# Tuning a nanobody against FliL

The target is the flagellar protein FliL from Oceanospirillales.

Target sequence: MLKRLLLMVFLGALIQPAWAADEPVEGAEDDYVNYIELKPFVSNFVSPGKLRFLKCEITIQVTSSAAHHAVNYHKPEVRHEILMLLSSKEEEQLKTVDAQHLLAQEALGKVQQVLLAEEGEAFVADLFFTSFVLQ

Starting nanobody, numbered sequentially rather than by an antibody scheme: EVQLAESGGGLVEPGGSLRLSCAASGRTSGINGMGWGRQAPGKQRELVATISSGGRIDYVDSVKGRFTISRDNAKNTVYLQMNSLKPEDTAVYYCNADYEDGDEDYYISWGQGTQVTVSS

Folding the sequences together gives this model.
């Protein structure tokens, strides 16, 4: 507890807002990497003999502040397309690591298509599962 | 929570038409999209058509040009106009809605289904 308090005070005292007003950080956006963690997705599907569900967590990688804004602004459409894609899958397309990797690439494509249609640019660099539970 | 009620299924001859309706009720303010799936005997459920709140429409290839999805946002109702029906379209058709319920996860809900039978 004491170490956390000392770190916060030390860091806070050294930062000046005047640096944040400088617009020439456009070159720094080439090195910008940020991750957008979406709320978990829950999709159910019917297998012979029982109802089953998929719960997964998705992280989107963006490489500019414009991409970050675009994903957040269009999040309802991004969420919709991901849910529809997940709901379109049979169990065989969900249960192996290779199939899940393919699914992540498909989801990336769907998100990029949404952003291309809405913003004129695909924006998103990558998409991956940080949790994937089939029960 | 969102509840879904399908209607409009029935028996029709090949080449015929049916129009399905699905009304959403409950906490509908969080709905971001609606759609239709179907399950034929002995097969897993497949998506057929979706429409987002922003108006983006998608179809599975096997129904393109024959089926049309539309939505009445004021009534939270989605429609599936099915033309040029084939025996292969025989299935239980399920309505779905995707939504966010407060701080909770992203969800998809499915209705109870309506039977469509295409047979001479």
């Amino acid at each position: 507890m004491l170490k956390r308090l000392l770190l916060m005070v030390f860091l806070g005292a050294l930062i000046q807002p005047a640096w944040a007003a400088d617009e020439p950080v456009e070159g720094a956006e080439d090195d910008y990497v940020n991750y957008i963690e979406l709320k978990p997705f829950v999709s159910n599907f019917v297998s012979p003999g029982k109802l089953r569900f998929l719960k997964c967590e998705i992280t989107i990688q963006v490489t500019s502040s414009a991409a970050h804004h675009a994903v957040n602004y269009h999040k309802p459409e991004v969420r919709h397309e991901i849910l529809m894609l997940l709901s379109s899958k049979e169990e065989e397309q969900l249960k192996t690591v290779d199939a899940q990797h393919l699914l992540a690439q498909e989801a990336l494509g769907k998100v990029q298509q949404v952003l291309l249609a809405e913003e004129g640019e695909a924006f998103v660099a990558d998409l991956f599962f940080t949790s994937f539970v089939l029960q | 929570e969102v509840q879904l009620a399908e209607s409009g299924g029935g028996l029709v001859e090949p080449g015929g038409s049916l129009r399905l309706s699905c009304a959403a009720s409950g906490r509908t303010s969080g709905i971001n999209g609606m759609g239709w799936g179907r399950q034929a005997p002995g097969k897993q459920r497949e998506l057929v058509a979706t429409i987002s709140s922003g108006g983006r429409i998608d179809y599975v290839d096997s129904v393109k040009g024959r089926f049309t999805i539309s939505r009445d946002n004021a009534k939270n109702t989605v429609y599936l106009q099915m033309n040029s029906l084939k025996p292969e379209d025989t299935a239980v058709y399920y309505c779905n809605a995707d939504y966010e319920d407060g701080d909770e996860d992203y969800y998809i809900s499915w209705g109870q289904g309506t039977q469509v039978t295409v047979s001479s």

Every structure and binding outcome here comes from computation, not from experiment.

## 1. D105->E

Can the D105->E variant out-bind the starting design?

Result: Yes, it is predicted to, by a wide margin.

In the binder's CDR3 loop, either acid rests against target P40 and V42 and forms a salt bridge with K55. Binder I108 and W110 also gain contact with target S87. Glutamate's extra carbon may let the loop settle while keeping the bridge. This variant becomes the current lead.

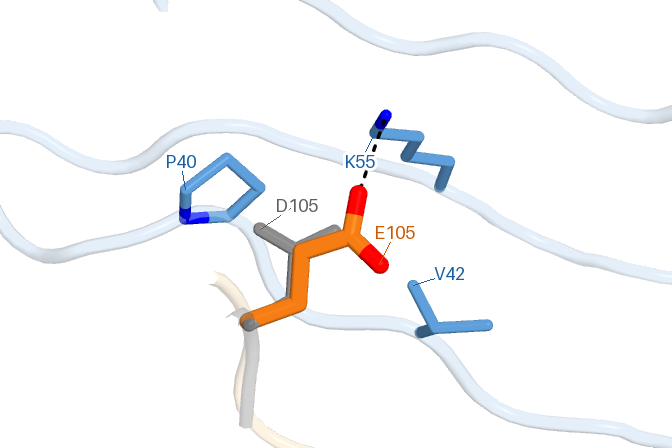
D105->E beside target P40, V42 and K55, with the old side chain gray, the new one orange and target residues blue. In every panel, a dashed line is a polar contact in that particular model; the discussion ignores those that don't recur across predictions.

## 2. N32->D

Will the target be bound less tightly after N32->D?

Result: Yes, less tightly, according to the prediction.

N32, in CDR1, touches target P76 and R79 and hydrogen-bonds to the P76 backbone. Aspartate still touches P76 but loses the rest, probably because it lacks the amide's hydrogen-bond donor. The lead keeps N32.

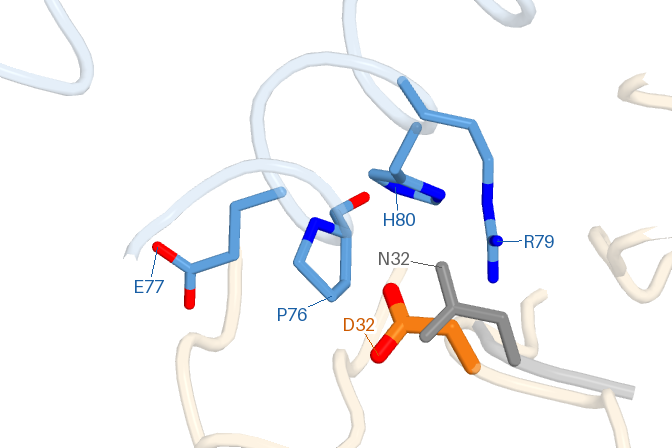
N32->D with target P76, E77, R79 and H80.

## 3. D58->S + Y106->K

Suppose a colleague expects D58->S + Y106->K to bind more poorly than the current lead. Does the prediction agree?

Result: Yes, predicted binding is far poorer.

In the lead, D58 of CDR2 sits near the like-charged target E81, while Y106 of CDR3 lies against target K39, F41 and R79. The variant cannot be placed reliably on FliL. A lysine beside two positive residues could be repelled, though the two changes cannot be separated here. Neither is kept.

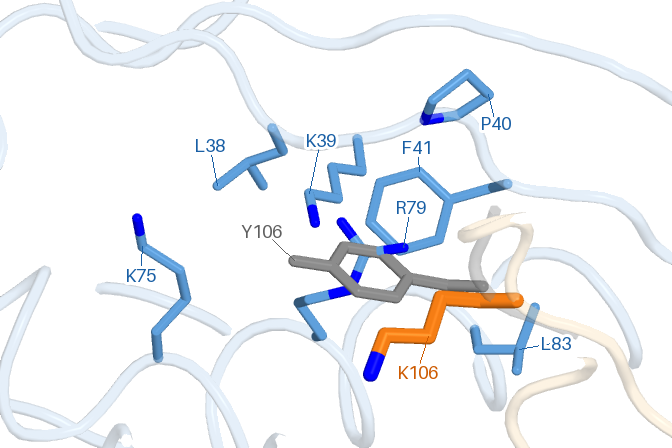
Y106->K among target residues including K39, F41 and R79.

## 4. Y106->E + Y107->R

Tighter or looser binding after Y106->E + Y107->R?

Result: Tighter, as modelled.

Binder position 106 keeps its backbone hydrogen bonds to target P40 and V42, and its new glutamate forms a salt bridge with target R79. That arginine gives up its contacts with binder N32 and D98, while binder L47 and D98 gain contact with target S88 and M84, respectively. Position 107 touches target V42 as before.

The new charge pair is a plausible explanation, but either change could contribute. Both enter the lead.

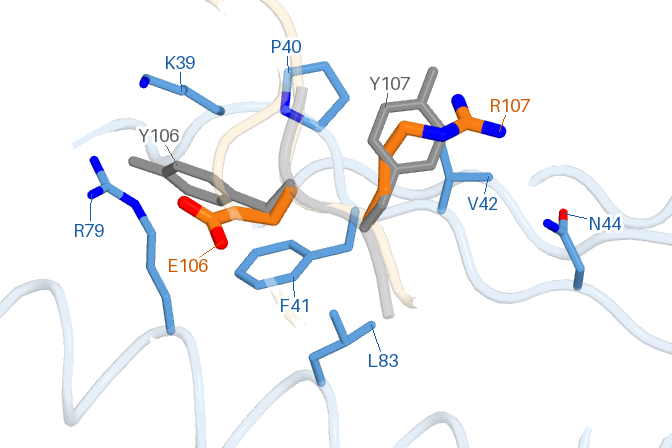
Y106->E + Y107->R with target residues including P40, F41, V42 and R79.

## 5. D98->S

Does D98->S improve binding, or is it a liability?

Result: It is a large predicted liability.

D98, in CDR3, hydrogen-bonds to target H80 and nestles against H80, L83 and M84 on a helix. With serine, no dependable binding arrangement emerges. The shorter, neutral side chain may be unable to replace that anchor, and D98 stays.

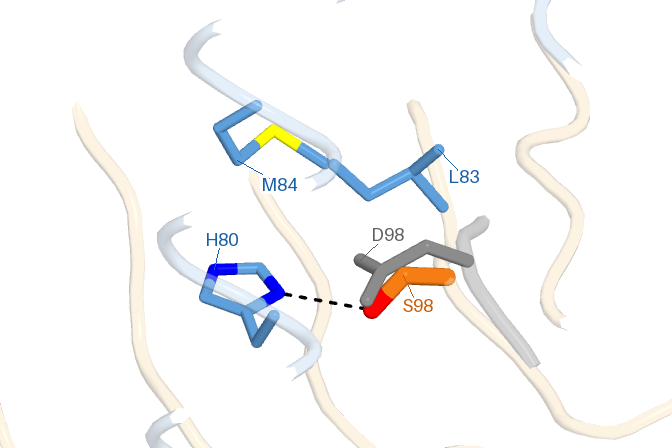
D98->S with target H80, L83 and M84.

## 6. S52->T + D98->E

Is S52->T + D98->E likely to make the binder stickier toward the target?

Result: No, it is expected to be much less sticky.

E98 retains the aspartate's contacts. In CDR2, however, T52 loses serine's hydrogen bond to target E77 and its contact with H80. Other contacts reshuffle, with binder T50 moving from target M84 to H80. Each change adds just one carbon, which suggests a close fit along this helix, but either could be responsible. Both are dropped.

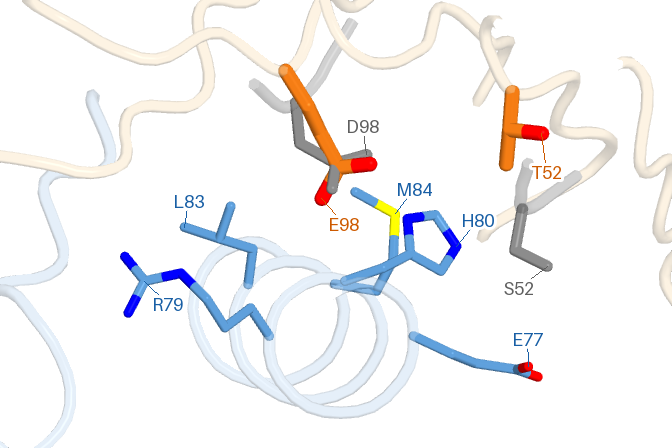
S52->T + D98->E with target E77, R79, H80, L83 and M84.

## 7. I108->M

Can the I108->M variant out-bind the current lead?

Result: No, its predicted binding falls far short.

I108, in CDR3, touches target S43 on a strand and L83 on the helix. Methionine trades S43 for M84, and binder D98 loses its own M84 contact. The longer side chain may crowd its neighbor while leaving the strand uncovered. I108 stays.

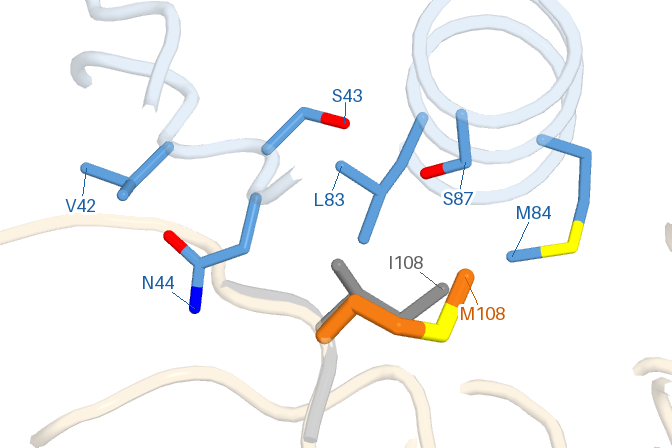
I108->M with target residues including S43, L83 and M84.

## 8. G33->S + I51->Y

Will the target be bound less tightly after G33->S + I51->Y?

Result: Yes, far less tightly in the prediction.

G33 in CDR1 and I51 in CDR2 only graze target H80, yet enlarging both leaves no trustworthy model of the complex. Crowding or altered loop shape could explain this, and the pair does not reveal which position matters. The lead is unchanged.

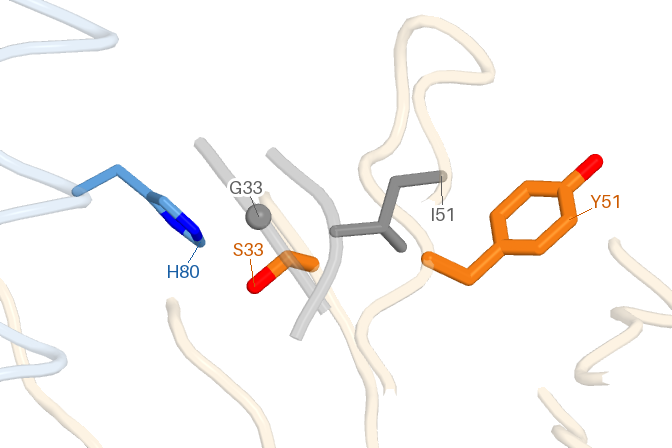
G33->S + I51->Y near target H80.

## 9. T50->L + I108->F

Is it true, as a colleague might suspect, that T50->L + I108->F binds more poorly than the current lead?

Result: Yes, computed binding is weaker.

Position 50 in CDR2 still touches target M84, while F108 keeps target L83 and exchanges S43 for V42. The binder shifts, gaining some contacts but losing the hydrogen bond from its D98 to target H80. Added bulk at either site may force the move. Neither change is kept.

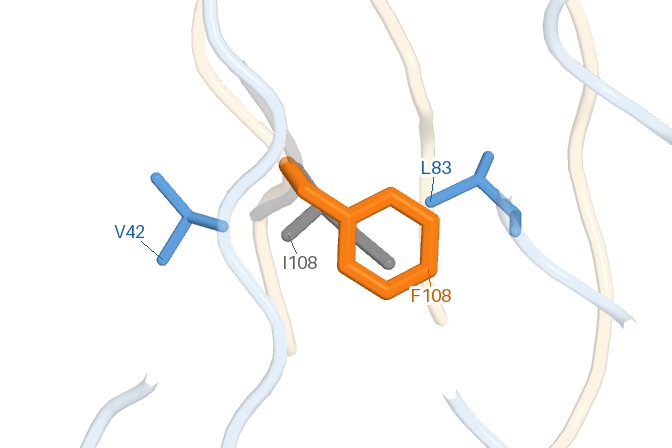
I108->F with target V42 and L83, the old binder overlaid on the new pose.

## 10. E104->G

Tighter or looser binding after E104->G?

Result: Tighter, the prediction says.

E104, in CDR3, merely brushes target K39 and P40. Glycine makes a backbone hydrogen bond to target R79, although binder E105 loses contact with target V42. Glycine can adopt backbone angles that other residues resist, which may let the loop turn toward R79. G104 joins the lead.

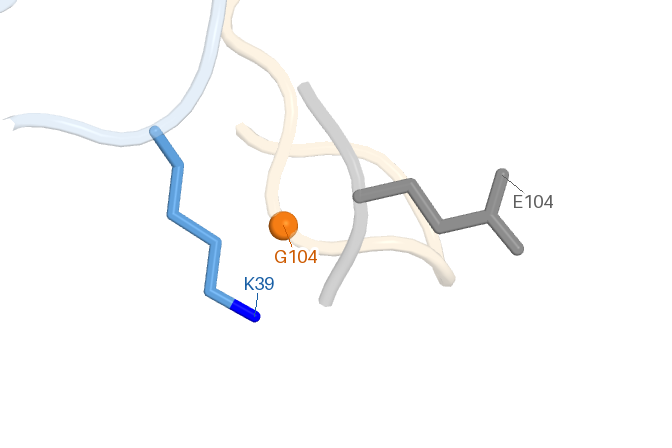
E104->G near target K39.

## 11. E106->Y

Does E106->Y improve binding, or is it a liability?

Result: It is predicted to be a major liability.

Restoring tyrosine preserves the backbone bonds to target P40 and V42. But target R79 loses both its salt bridge to position 106 and its hydrogen bond to binder G104. New contacts from binder N32 and E100 apparently do not compensate. This single change shows that glutamate matters in the current lead, probably through its charge, and E106 stays.

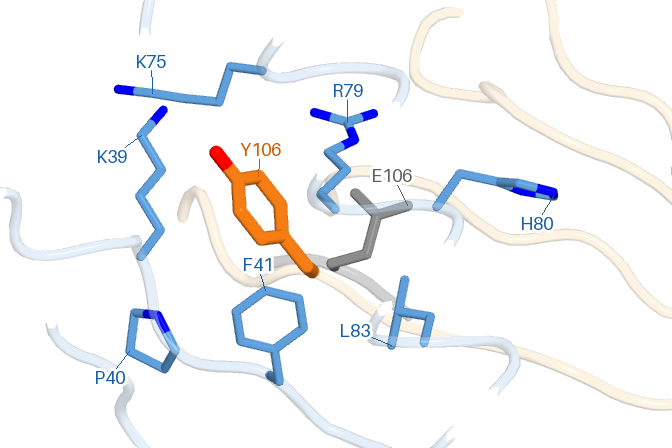
E106->Y with target residues including K39, F41, R79 and L83.

## 12. N32->D + E106->Y

Is N32->D + E106->Y likely to make the binder stickier?

Result: No, it is modelled as far less sticky.

Position 32 touches target P76 either way. Y106 keeps the packing against target F41, R79 and L83, but the salt bridge and binder G104's bond to R79 disappear again. Given the previous variant, tyrosine alone could account for the drop. The lead takes neither change.

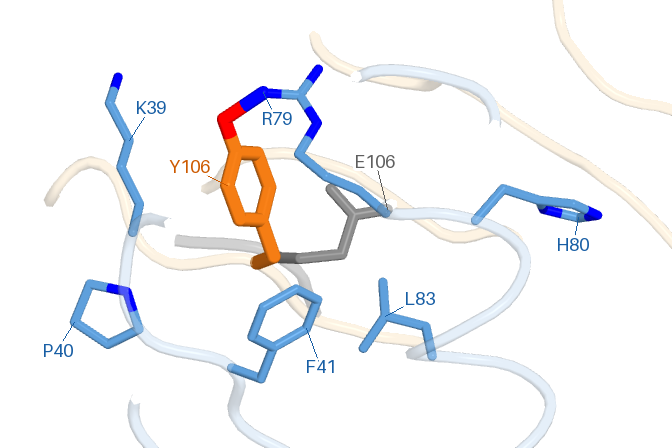
E106->Y with target K39, P40, F41, R79, H80 and L83.

## 13. E100->D

Can the E100->D variant out-bind the current lead?

Result: No, it falls short in the prediction.

Neither acid holds a lasting contact with FliL from this CDR3 position, so the contacts do not explain the loss. E100 stays.

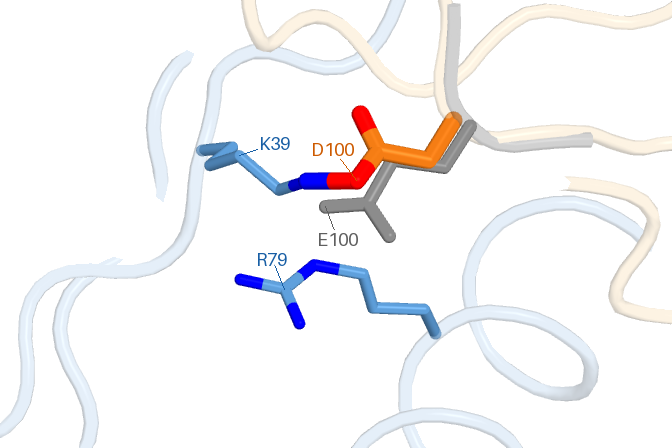
E100->D with target K39 and R79.

## 14. I51->K

Will the target be bound less tightly after I51->K?

Result: No, predicted binding is about equally tight.

Isoleucine only skims target H80, and lysine finds no consistent partner. This CDR2 side chain seems to contribute little directly to the interface. With nothing gained, the lead keeps I51.

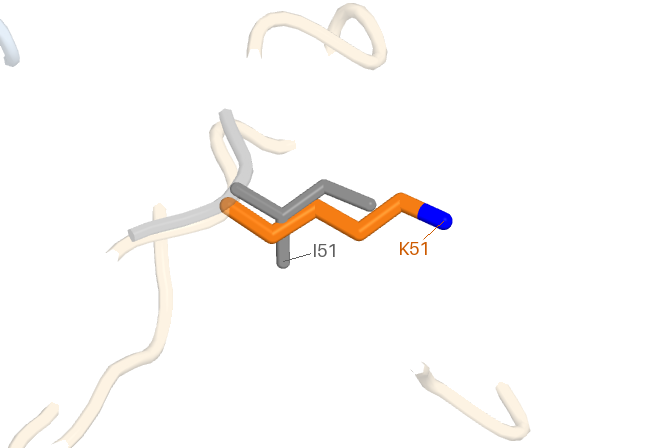
I51->K, with no target residue close enough to draw.

## 15. R107->I

A colleague thinks R107->I binds more poorly than the current lead. Is that so?

Result: Yes, the prediction sides with the colleague.

Both CDR3 residues lie against target V42, so the contacts offer no clear reason. A more hydrophobic side chain is not automatically better beside a valine. R107 stays.

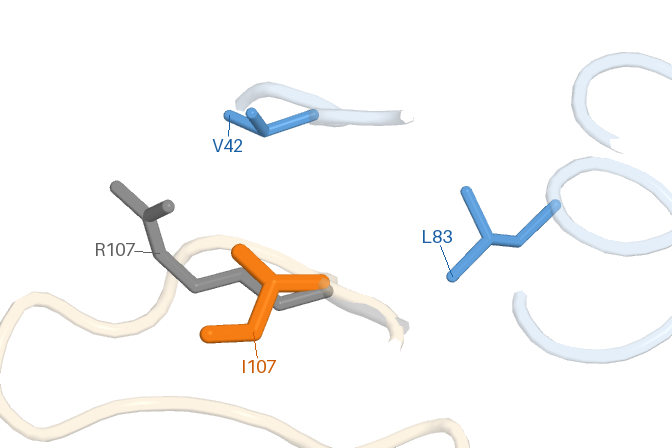
R107->I with target V42 and L83.

## 16. N32->E

Tighter or looser binding after N32->E?

Result: Much looser, as computed.

N32 rests against target P76, whereas the glutamate variant finds no convincing placement. Both acids have now fared poorly as single changes here. Negative charge may be unwelcome near target E77, with glutamate's length perhaps adding strain. The lead keeps N32.

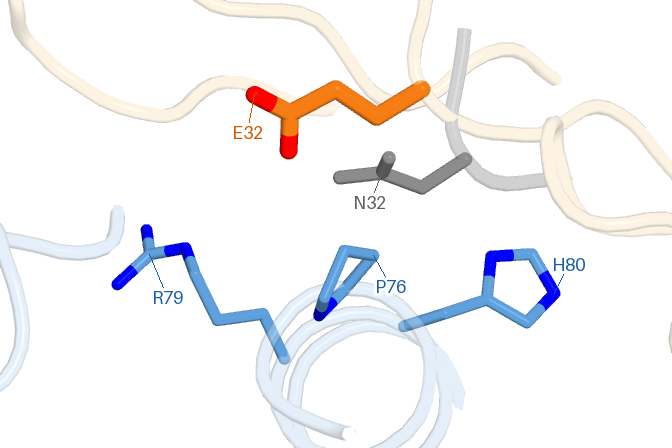
N32->E with target P76, R79 and H80.

## 17. G33->A

Does G33->A improve binding, or is it a liability?

Result: It is a severe predicted liability.

G33 hardly meets target H80, but one added methyl group leaves the complex without a reliable arrangement. CDR1 may need glycine's small size or its backbone freedom, which would also fit the outcome of G33->S + I51->Y. G33 stays.

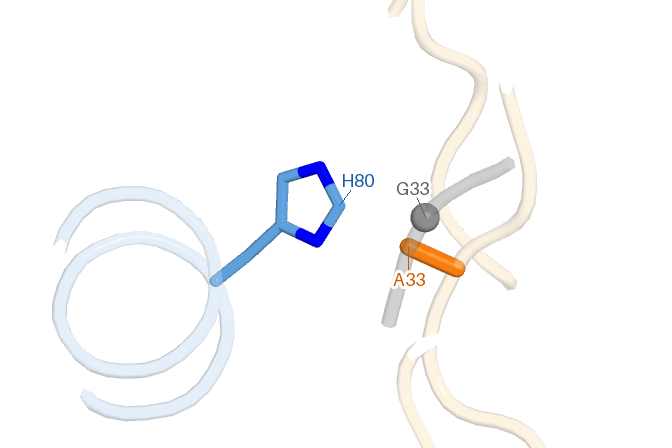
G33->A near target H80.

## What FliL wants from a binder

The best design is variant 10, carrying E104->G + D105->E + Y106->E + Y107->R. Its interface is confidently modelled, and its predicted binding is far better than that of the starting design.

Final sequence: EVQLAESGGGLVEPGGSLRLSCAASGRTSGINGMGWGRQAPGKQRELVATISSGGRIDYVDSVKGRFTISRDNAKNTVYLQMNSLKPEDTAVYYCNADYEDGDGEERISWGQGTQVTVSS

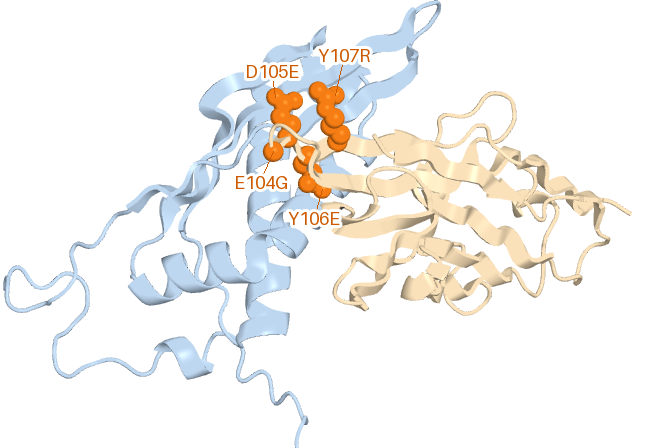
The final complex, with FliL pale blue, the binder pale orange and side chains that differ from the start as orange spheres.

The predictions favor a CDR3 whose backbone pairs with target P40 and V42, with acids placed to reach nearby positive charges: glutamate at 105 for target K55 and glutamate at 106 for target R79. Glycine at 104 adds a backbone bond to R79, and arginine does better than isoleucine at 107.

Along the target helix, they favor keeping the binder's compact residues: D98 at target H80, N32 at target P76 and glycine at 33. Isoleucine remains the best residue tried at 108, beside target S43. The best design also retains binder S52 bonded to target E77, R56 paired with target E81, and L47 and T50 against target M84, though none of these is tested alone.

The predictions disfavor acids at binder position 32, shortening D98 or E100, and giving up the acid at 106. They also warn against extra bulk facing the helix, where even alanine at 33 carries a large predicted cost.